User: The target is a PilZ domain-containing protein from a Gammaproteobacteria bacterium: MTNFSDKPFREKRLFPRIVTQCQVLYRTPESKGWNVARLVDFSAIGMRIECDELLLLETPLSLQVKPCEDKVIPAISAEGRVVRCEPNADLRYEIACKLTKVSPA

The starting design is an 89-residue helical minibinder: NLPYISILLINQSPEALENQEKIDNLLEKDKLSKKEMKELRKIGEQFLTKIFKVVEKSKTLSEKQKQEMRDYFKYHVEKAVKEMEEESQ

This is the structural model for those sequences.
Amino acid sequence: MTNFSDKPFREKRLFPRIVTQCQVLYRTPESKGWNVARLVDFSAIGMRIECDELLLLETPLSLQVKPCEDKVIPAISAEGRVVRCEPNADLRYEIACKLTKVSPA
Amino acid sequence: NLPYISILLINQSPEALENQEKIDNLLEKDKLSKKEMKELRKIGEQFLTKIFKVVEKSKTLSEKQKQEMRDYFKYHVEKAVKEMEEESQ
């Protein structure tokens, strides 16, 4: 008899995502300035953030990751777009972004 | 430190970025067909070829760091291919 899933946690990515608690600033085309969010995790092709606003799918984002105390992640500039937006338990939104460009800030 | 450096290196090559995305799409599947498994091996080789050139051209990495990055990239590509082969039998 087999379980529903024998390997529920198989790594499905070539590289593990970097998990961190750094601050990230983001901007949409309609933003007047930078908005603050919390970085959840990060890779070369994707970033998840937690913020106070709902962002529509395909919204372009400019992102700036601020250095934090772990010093593993220096300042980063990134561009991407929203591919998922889900409310979470903290009355905030978890936003998944597909990244098209990552560079040192 | 290696994971962050890898992200910056990959981003220096649009082809490496594209190859990573294609690999990740294949890895999300439970099993691969023979054609898809062949594609995974091919794209993995293409990724390593491109990223090794990026590492070699780097002006900011020491020779020790370059070797660490080559080992890092090779390890992860080989691990991903091997594990997917085992699941796709």
């Amino acid at each position: 008899m087999t379980n529903f899933s024998d390997k529920p946690f198989r790594e499905k990515r070539l590289f593990p995502r970097i998990v961190t608690q750094c601050q990230v600033l983001y901007r949409t085309p309609e933003s007047k300035g930078w908005n603050v969010a919390r970085l959840v995790d990060f890779s070369a092709i994707g970033m998840r953030i937690e913020c106070d606003e709902l962002l529509l799918l395909e919204t372009p984002l400019s992102l700036q990751v601020k250095p934090c105390e772990d010093k593993v992640i220096p300042a980063i500039s990134a561009e991407g777009r929203v591919v998922r937006c889900e409310p979470n338990a903290d009355l905030r939104y978890e936003i998944a972004c597909k990244l098209t460009k990552v560079s040192p800030a | 430190n290696l994971p962050y450096i890898s992200i910056l290196l990959i981003n220096q090559s649009p082809e490496a970025l594209e190859n990573q995305e294609k690999i990740d799409n294949l890895l999300e599947k439970d099993k691969l067909s023979k054609k898809e498994m062949k594609e995974l091996r091919k794209i993995g080789e293409q990724f390593l070829t491109k990223i090794f050139k990026v590492v070699e051209k780097s002006k900011t990495l020491s020779e020790k760091q370059k070797q660490e990055m080559r080992d890092y990239f090779k390890y992860h590509v080989e691990k991903a291919v091997k594990e997917m082969e085992e699941e796709s039998q």

Where do they meet?

Expert: Binder helix 1 lies along target I18, F42, A44 and V102. Helices 2, 3 and 4 gather around L14 and F15, in a target loop that also carries the positively charged R10, K12 and R13. Every structure and every verdict on binding here is computed, not measured.

User: The first variant mutates the binder with I10T, N11G, N19L and Q20E. I10 touches target F15 and A44, N11 hydrogen-bonds to the target V102 backbone, N19 has no steady partner, and Q20 rests on target F15 and I45. Is predicted binding better, worse or the same?

Expert: Far better, so this becomes the parent sequence. T10 keeps A44, E20 keeps its predecessor's partners, L19 stays free, and G11 gives up the hydrogen bond. Binder L17 now reaches target I45 and T100. Smaller residues at 10 and 11 may let the binder settle closer, though no single mutation can be credited.

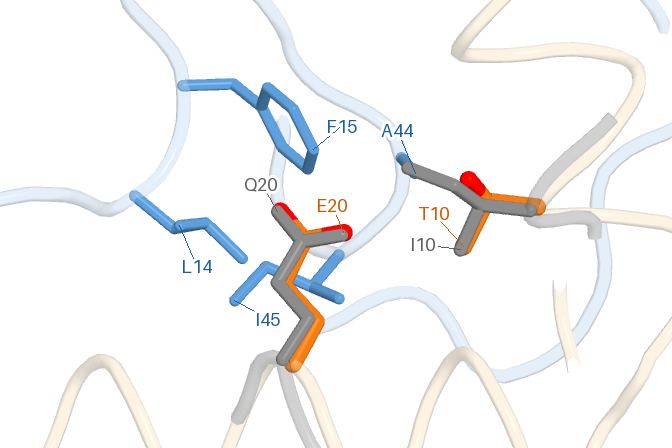
Q20E and I10T near target L14, F15, A44 and I45, with old side chains gray, new ones orange and target residues blue. Dashes in these pictures mark polar contacts in a single prediction; the text follows the consensus of the predictions, so the two can differ.

User: Now P3I, G11I, Q12F and H76F. P3 touches target I18, G11 and Q12 graze target V102, and H76 meets target F15. Indicate whether these raise, lower or preserve predicted binding.

Expert: They lower it sharply, leaving no reliable placement. Bulk at 11 and 12 might crowd the target strand, but that is a guess.

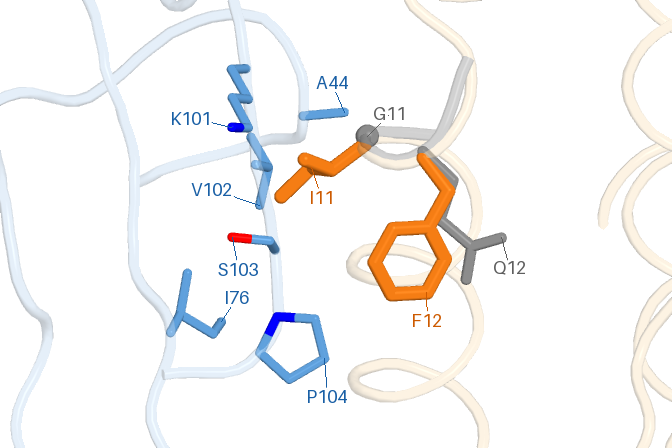
G11I and Q12F, laid onto the parent's pose, near target K101, V102 and S103.

User: Statement: Q12M, L17E, E21L and E28Y would impair recognition. L17 sits against target A44, I45 and T100, E21 forms a salt bridge with target K98, and Q12 and E28 only brush the target. True?

Expert: True, predicted recognition is badly impaired. E17 keeps only I45, L21 trades the salt bridge for I45, and M12 and Y28 remain marginal. A charge on a largely nonpolar patch and a lost ion pair could both hurt.

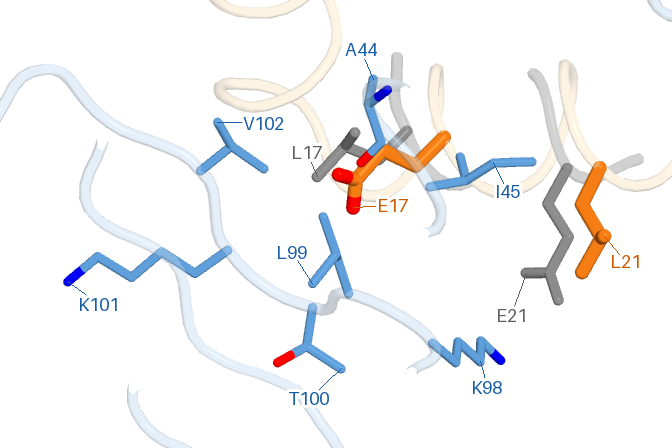
L17E and E21L beside target A44, I45, K98 and T100.

User: Consider G11R, E20Y, D30E and E85N. G11 skims target K101 and V102, E20 lies on target F15 and I45, D30 grazes target R10, and E85 is free. Better, worse or the same as the parent sequence?

Expert: Far worse in the prediction. R11 hydrogen-bonds to the target backbone at A44 and T100, and Y20 adds target L14 and A44. Yet binder L8 loses target S103 and P104, and L17 loses T100. The larger side chains may wedge the binder away.

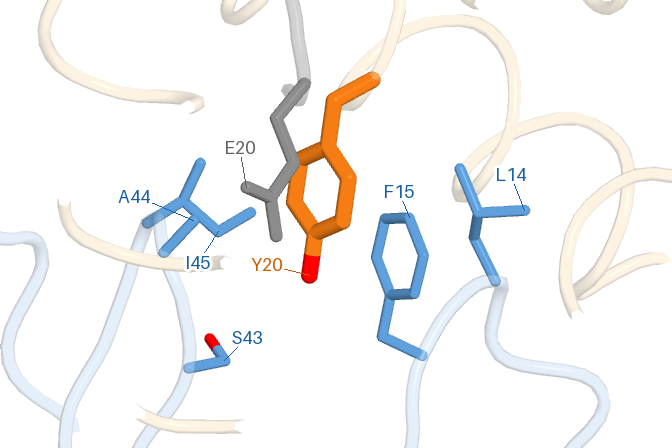
E20Y among target L14, F15, A44 and I45.

User: Y4 covers target I18, F42 and I73, while F47, in helix 3, covers target L14 and F15. Do Y4D and F47S raise, lower or preserve predicted binding?

Expert: They lower it greatly, and the complex becomes uncertain. Both swap an aromatic ring for a small polar group, probably leaving hydrophobic target surface uncovered.

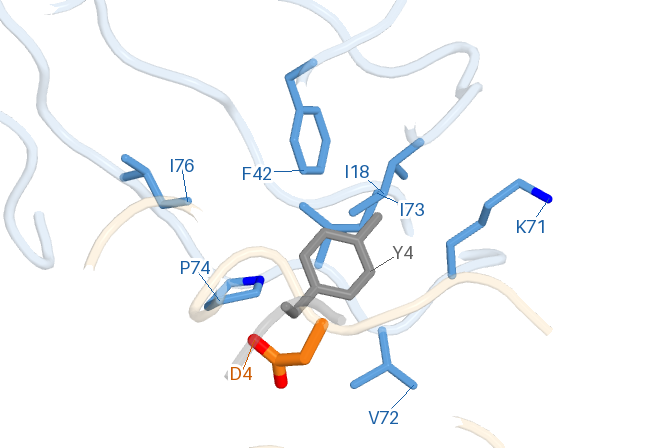
Y4D near target I18, F42 and I73.

User: Statement: L17K, F73I, A80K and E87A would impair recognition. L17 contacts target A44, I45 and T100. In helix 4, F73 meets target F15, A80 grazes target L14, and E87 touches target R10. True?

Expert: True, the modelled loss is large. K17 and K80 hydrogen-bond to the backbone of target L99 and E11 respectively, and I73 keeps F15. But position 17 loses its packing and A87 loses R10, which the new bonds apparently cannot offset.

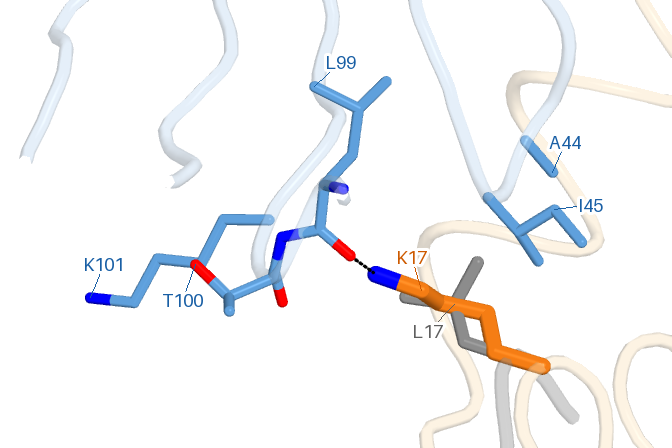
L17K near target A44, I45, L99 and T100.

User: Suppose L17K, at that same patch, comes only with F47L, whose ring touches target L14 and F15. Better, worse or the same?

Expert: Far worse, as computed. K17 keeps I45 and bonds to the target T100 backbone, but loses A44. L47 loses L14, and binder Y72 slips off F15. Either the charge or the missing ring could be responsible.

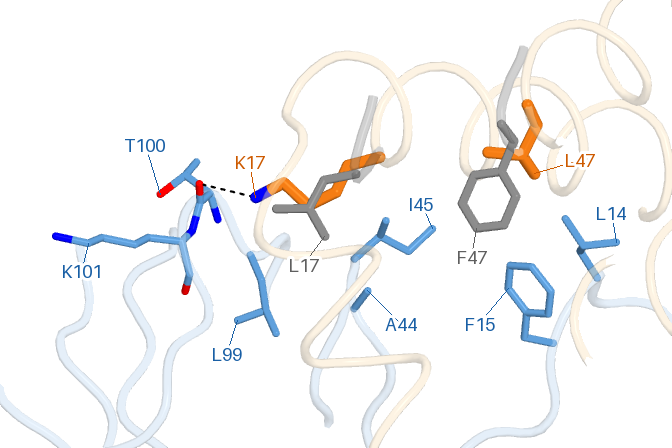
L17K and F47L with target L14, F15, I45 and T100.

User: Take Q12V, L17E, E21G and Y72D. Q12 brushes target V102, L17 lies on the patch around target I45, E21 pairs with target K98, and Y72 touches target F15. Indicate the effect on predicted binding.

Expert: It falls steeply, with no dependable binding arrangement. Two hydrophobic side chains turn acidic, and glycine removes the salt bridge and may loosen helix 2.

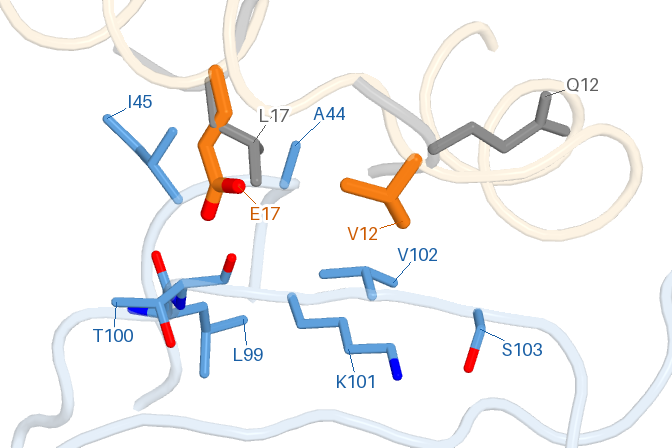
L17E and Q12V, overlaid on the parent's pose, near target I45, T100 and V102.

User: Statement: P3L, I23W, D24W and V77Y would impair recognition. P3 meets target I18, I23 and V77 touch target L14, and D24 rests on target R13 while hydrogen-bonding to the L14 backbone. True?

Expert: True, predicted recognition suffers heavily, and the binder's position is unresolved. Three large rings probably overfill the space around L14, and tryptophan cannot accept a hydrogen bond as aspartate does.

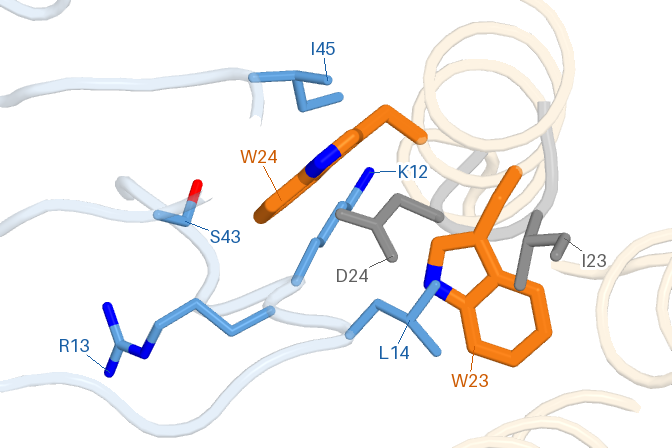
D24W and I23W beside target K12, R13 and L14.

User: What about I7L, E21S, L27W and E87D? I7 nestles among target I18, F42, S43 and A44, and L27 lies along target K12, R13 and L14. E21 pairs with target K98, and E87 touches target R10. Better, worse or the same?

Expert: Predicted binding is far worse, although D87 forms salt bridges with R10 and K12. L7 exchanges I18 for target V102, W27 loses L14, and S21 hardly reaches K98. Binder residues 4, 8 and 17 also shed contacts, suggesting a poorer overall fit.

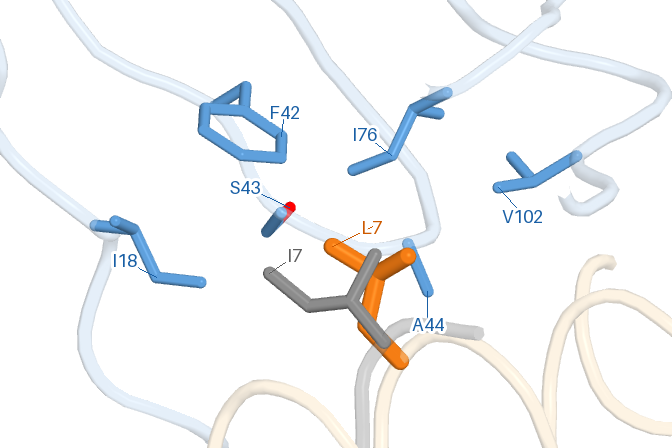
I7L among target I18, F42, S43, A44 and V102.

User: Try L17K, I23Q, D30E and F73I. The old residues touch the target's I45 patch, L14, R10 (faintly) and F15, respectively. Is predicted binding raised, lowered or preserved?

Expert: Lowered a great deal, with no trustworthy docking. Polar side chains at 17 and 23 plausibly weaken hydrophobic packing, though L17K never appears alone.

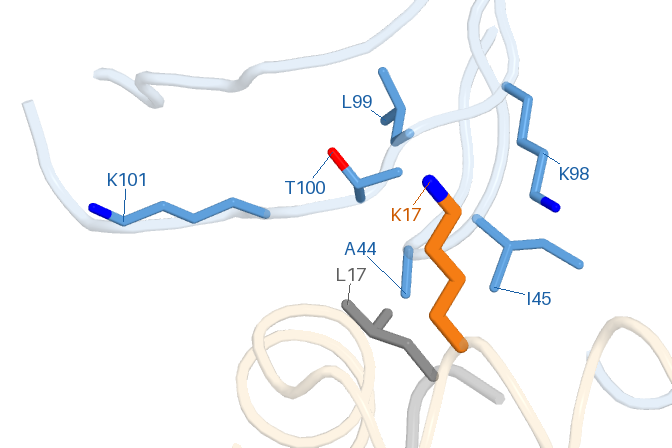
L17K, superimposed on the parent's pose, near target A44, I45 and T100.

User: Statement: Y4Q, E20L, L27S and V77I would impair recognition. Y4 contacts target I18, F42 and I73, E20 meets target F15 and I45, and L27 and V77 both touch target L14. True?

Expert: True, the prediction is much poorer and offers no convincing complex. Glutamine and serine likely strip nonpolar cover from separate parts of the site.

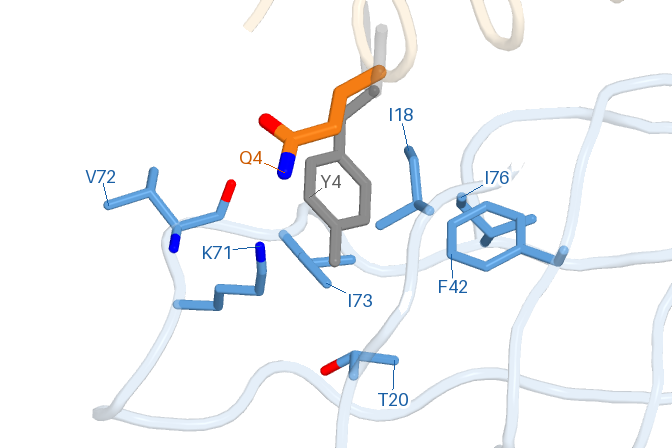
Y4Q beside target I18, F42 and I73.

User: Now T10S, I23M, D24R and E28D. T10 touches target A44, I23 meets target L14, D24 engages target R13 and the L14 backbone, and E28 skims target K12. Better, worse or the same?

Expert: Far worse, by prediction. R24 loses the backbone bond and sits near target R13 and R17, so repulsion is a likely contributor. M23 keeps L14, but S10 scarcely reaches A44, and binder L27 loses K12 and R13.

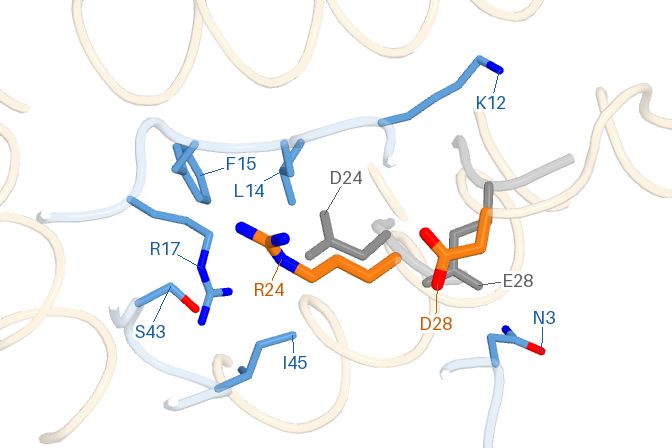
D24R and E28D near target K12, L14, R17 and I45.

User: Indicate what Y4L, E20K, I23V and E28M do to predicted binding. Y4 lies on target I18, F42 and I73, E20 on target F15 and I45, and I23 on target L14, while E28 grazes target K12.

Expert: They lower it markedly, and no credible pose emerges. Removing two acids and adding lysine may suit this positive target loop poorly, but the cause is unresolved.

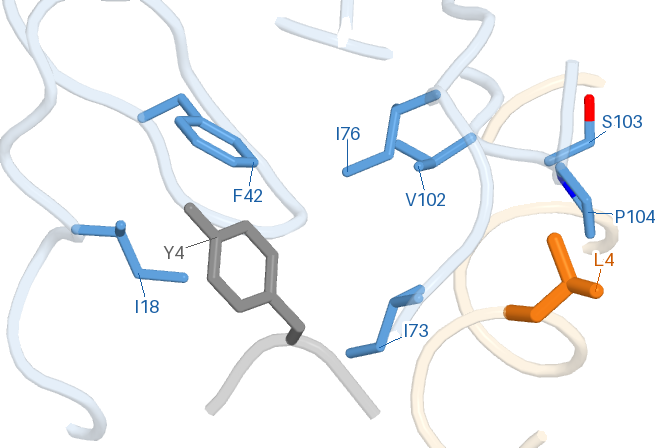
Y4L, placed on the parent's pose, near target I18, F42 and I73.

User: Statement: L17M and E87F would impair recognition. L17 touches target A44, I45 and T100, and E87 touches target R10. True?

Expert: Not true; predicted recognition improves, making this the parent sequence. M17 leaves A44 but spans target I45, L99, T100 and K101, while F87 lies against target P8 and R10. Methionine seems to add reach without charge, and a ring can stack on proline and arginine. Either or both may help.

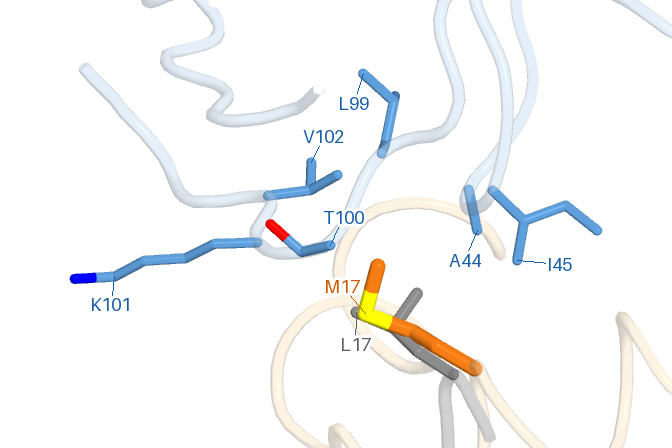
L17M near target I45, L99, T100 and K101.

User: In this parent sequence, Y4 touches target I18, F42, I73 and P74, and L8 touches target P104. Is the Y4L and L8F variant better, worse or the same?

Expert: It is predicted to be better, and both mutations carry forward. L4 keeps I18, F42 and P74, F8 spreads across target P74, I76, S103 and P104, and binder I7 gains target V102. Shrinking position 4 may make room for the ring one turn away. Y4L also appeared in a much poorer variant, so its companions evidently matter.

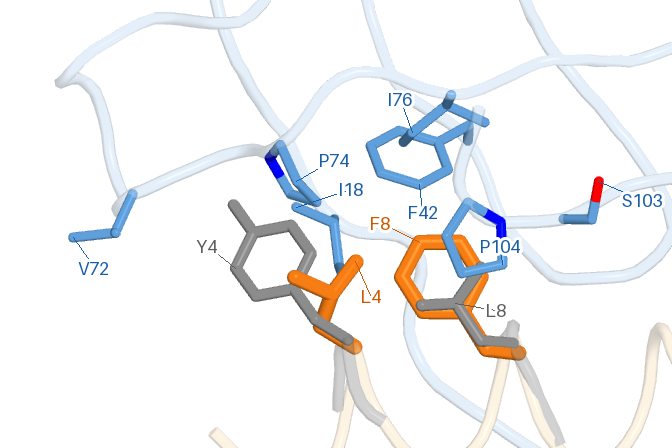
Y4L and L8F among target I18, F42, P74, I76 and P104.

User: I7 now contacts target I18, F42, S43, A44 and V102, and I23 contacts target L14. Do I7L and I23S raise, lower or preserve predicted binding?

Expert: They lower it severely, leaving the placement in doubt. Leucine branches differently and may fit less snugly, while serine offers L14 little nonpolar surface. Their effects cannot be separated.

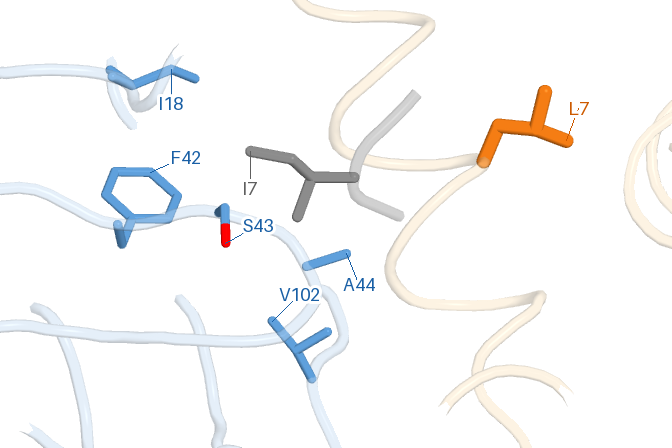
I7L, set onto the parent's pose, near target I18, F42, A44 and V102.

User: Which design is best overall?

Expert: The one carrying Y4L, L8F, I10T, N11G, L17M, N19L, Q20E and E87F. It has a confidently modelled interface and far better predicted binding than the start: NLPLISIFLTGQSPEAMELEEKIDNLLEKDKLSKKEMKELRKIGEQFLTKIFKVVEKSKTLSEKQKQEMRDYFKYHVEKAVKEMEEFSQ

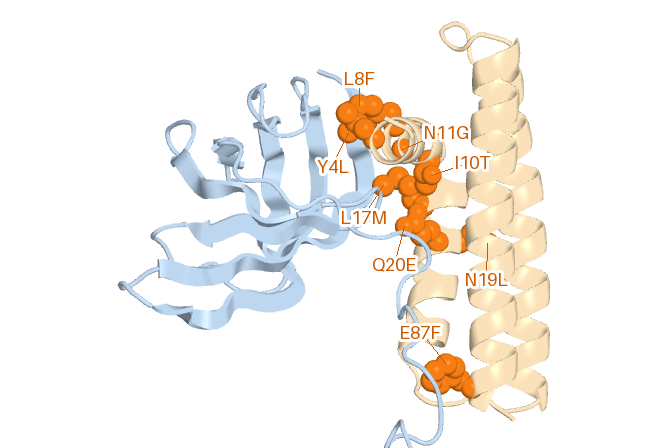
The whole final complex, with the target pale blue, the binder pale orange and side chains that differ from the start as orange spheres.

User: What does this target want from a binder?

Expert: The predictions favor two hydrophobic regions. In one, binder L4, I7 and F8 cover the target surface from I18 and F42 to P104, followed by small residues at 10 and 11, with uncharged, flexible M17 reaching target I45 and L99 to K101. In the other, binder I23, L27, F47, Y72, F73, H76 and V77 enclose target L14 and F15, with E20 alongside.

Around these, they favor acids at binder 21 for target K98, at 24 for target R13 and the L14 backbone, and at 30 for target K12, plus a ring at 87 against target P8 and R10.

They disfavor charge at binder 17, positive residues at 20 or 24, polar replacements at 4, 23, 27, 47 or 72, leucine at 7, and bulk at 11 or crowded around target L14. Extra hydrogen bonds or salt bridges do not rescue variants that lose packing. Since every variant combines mutations, these preferences remain inferences.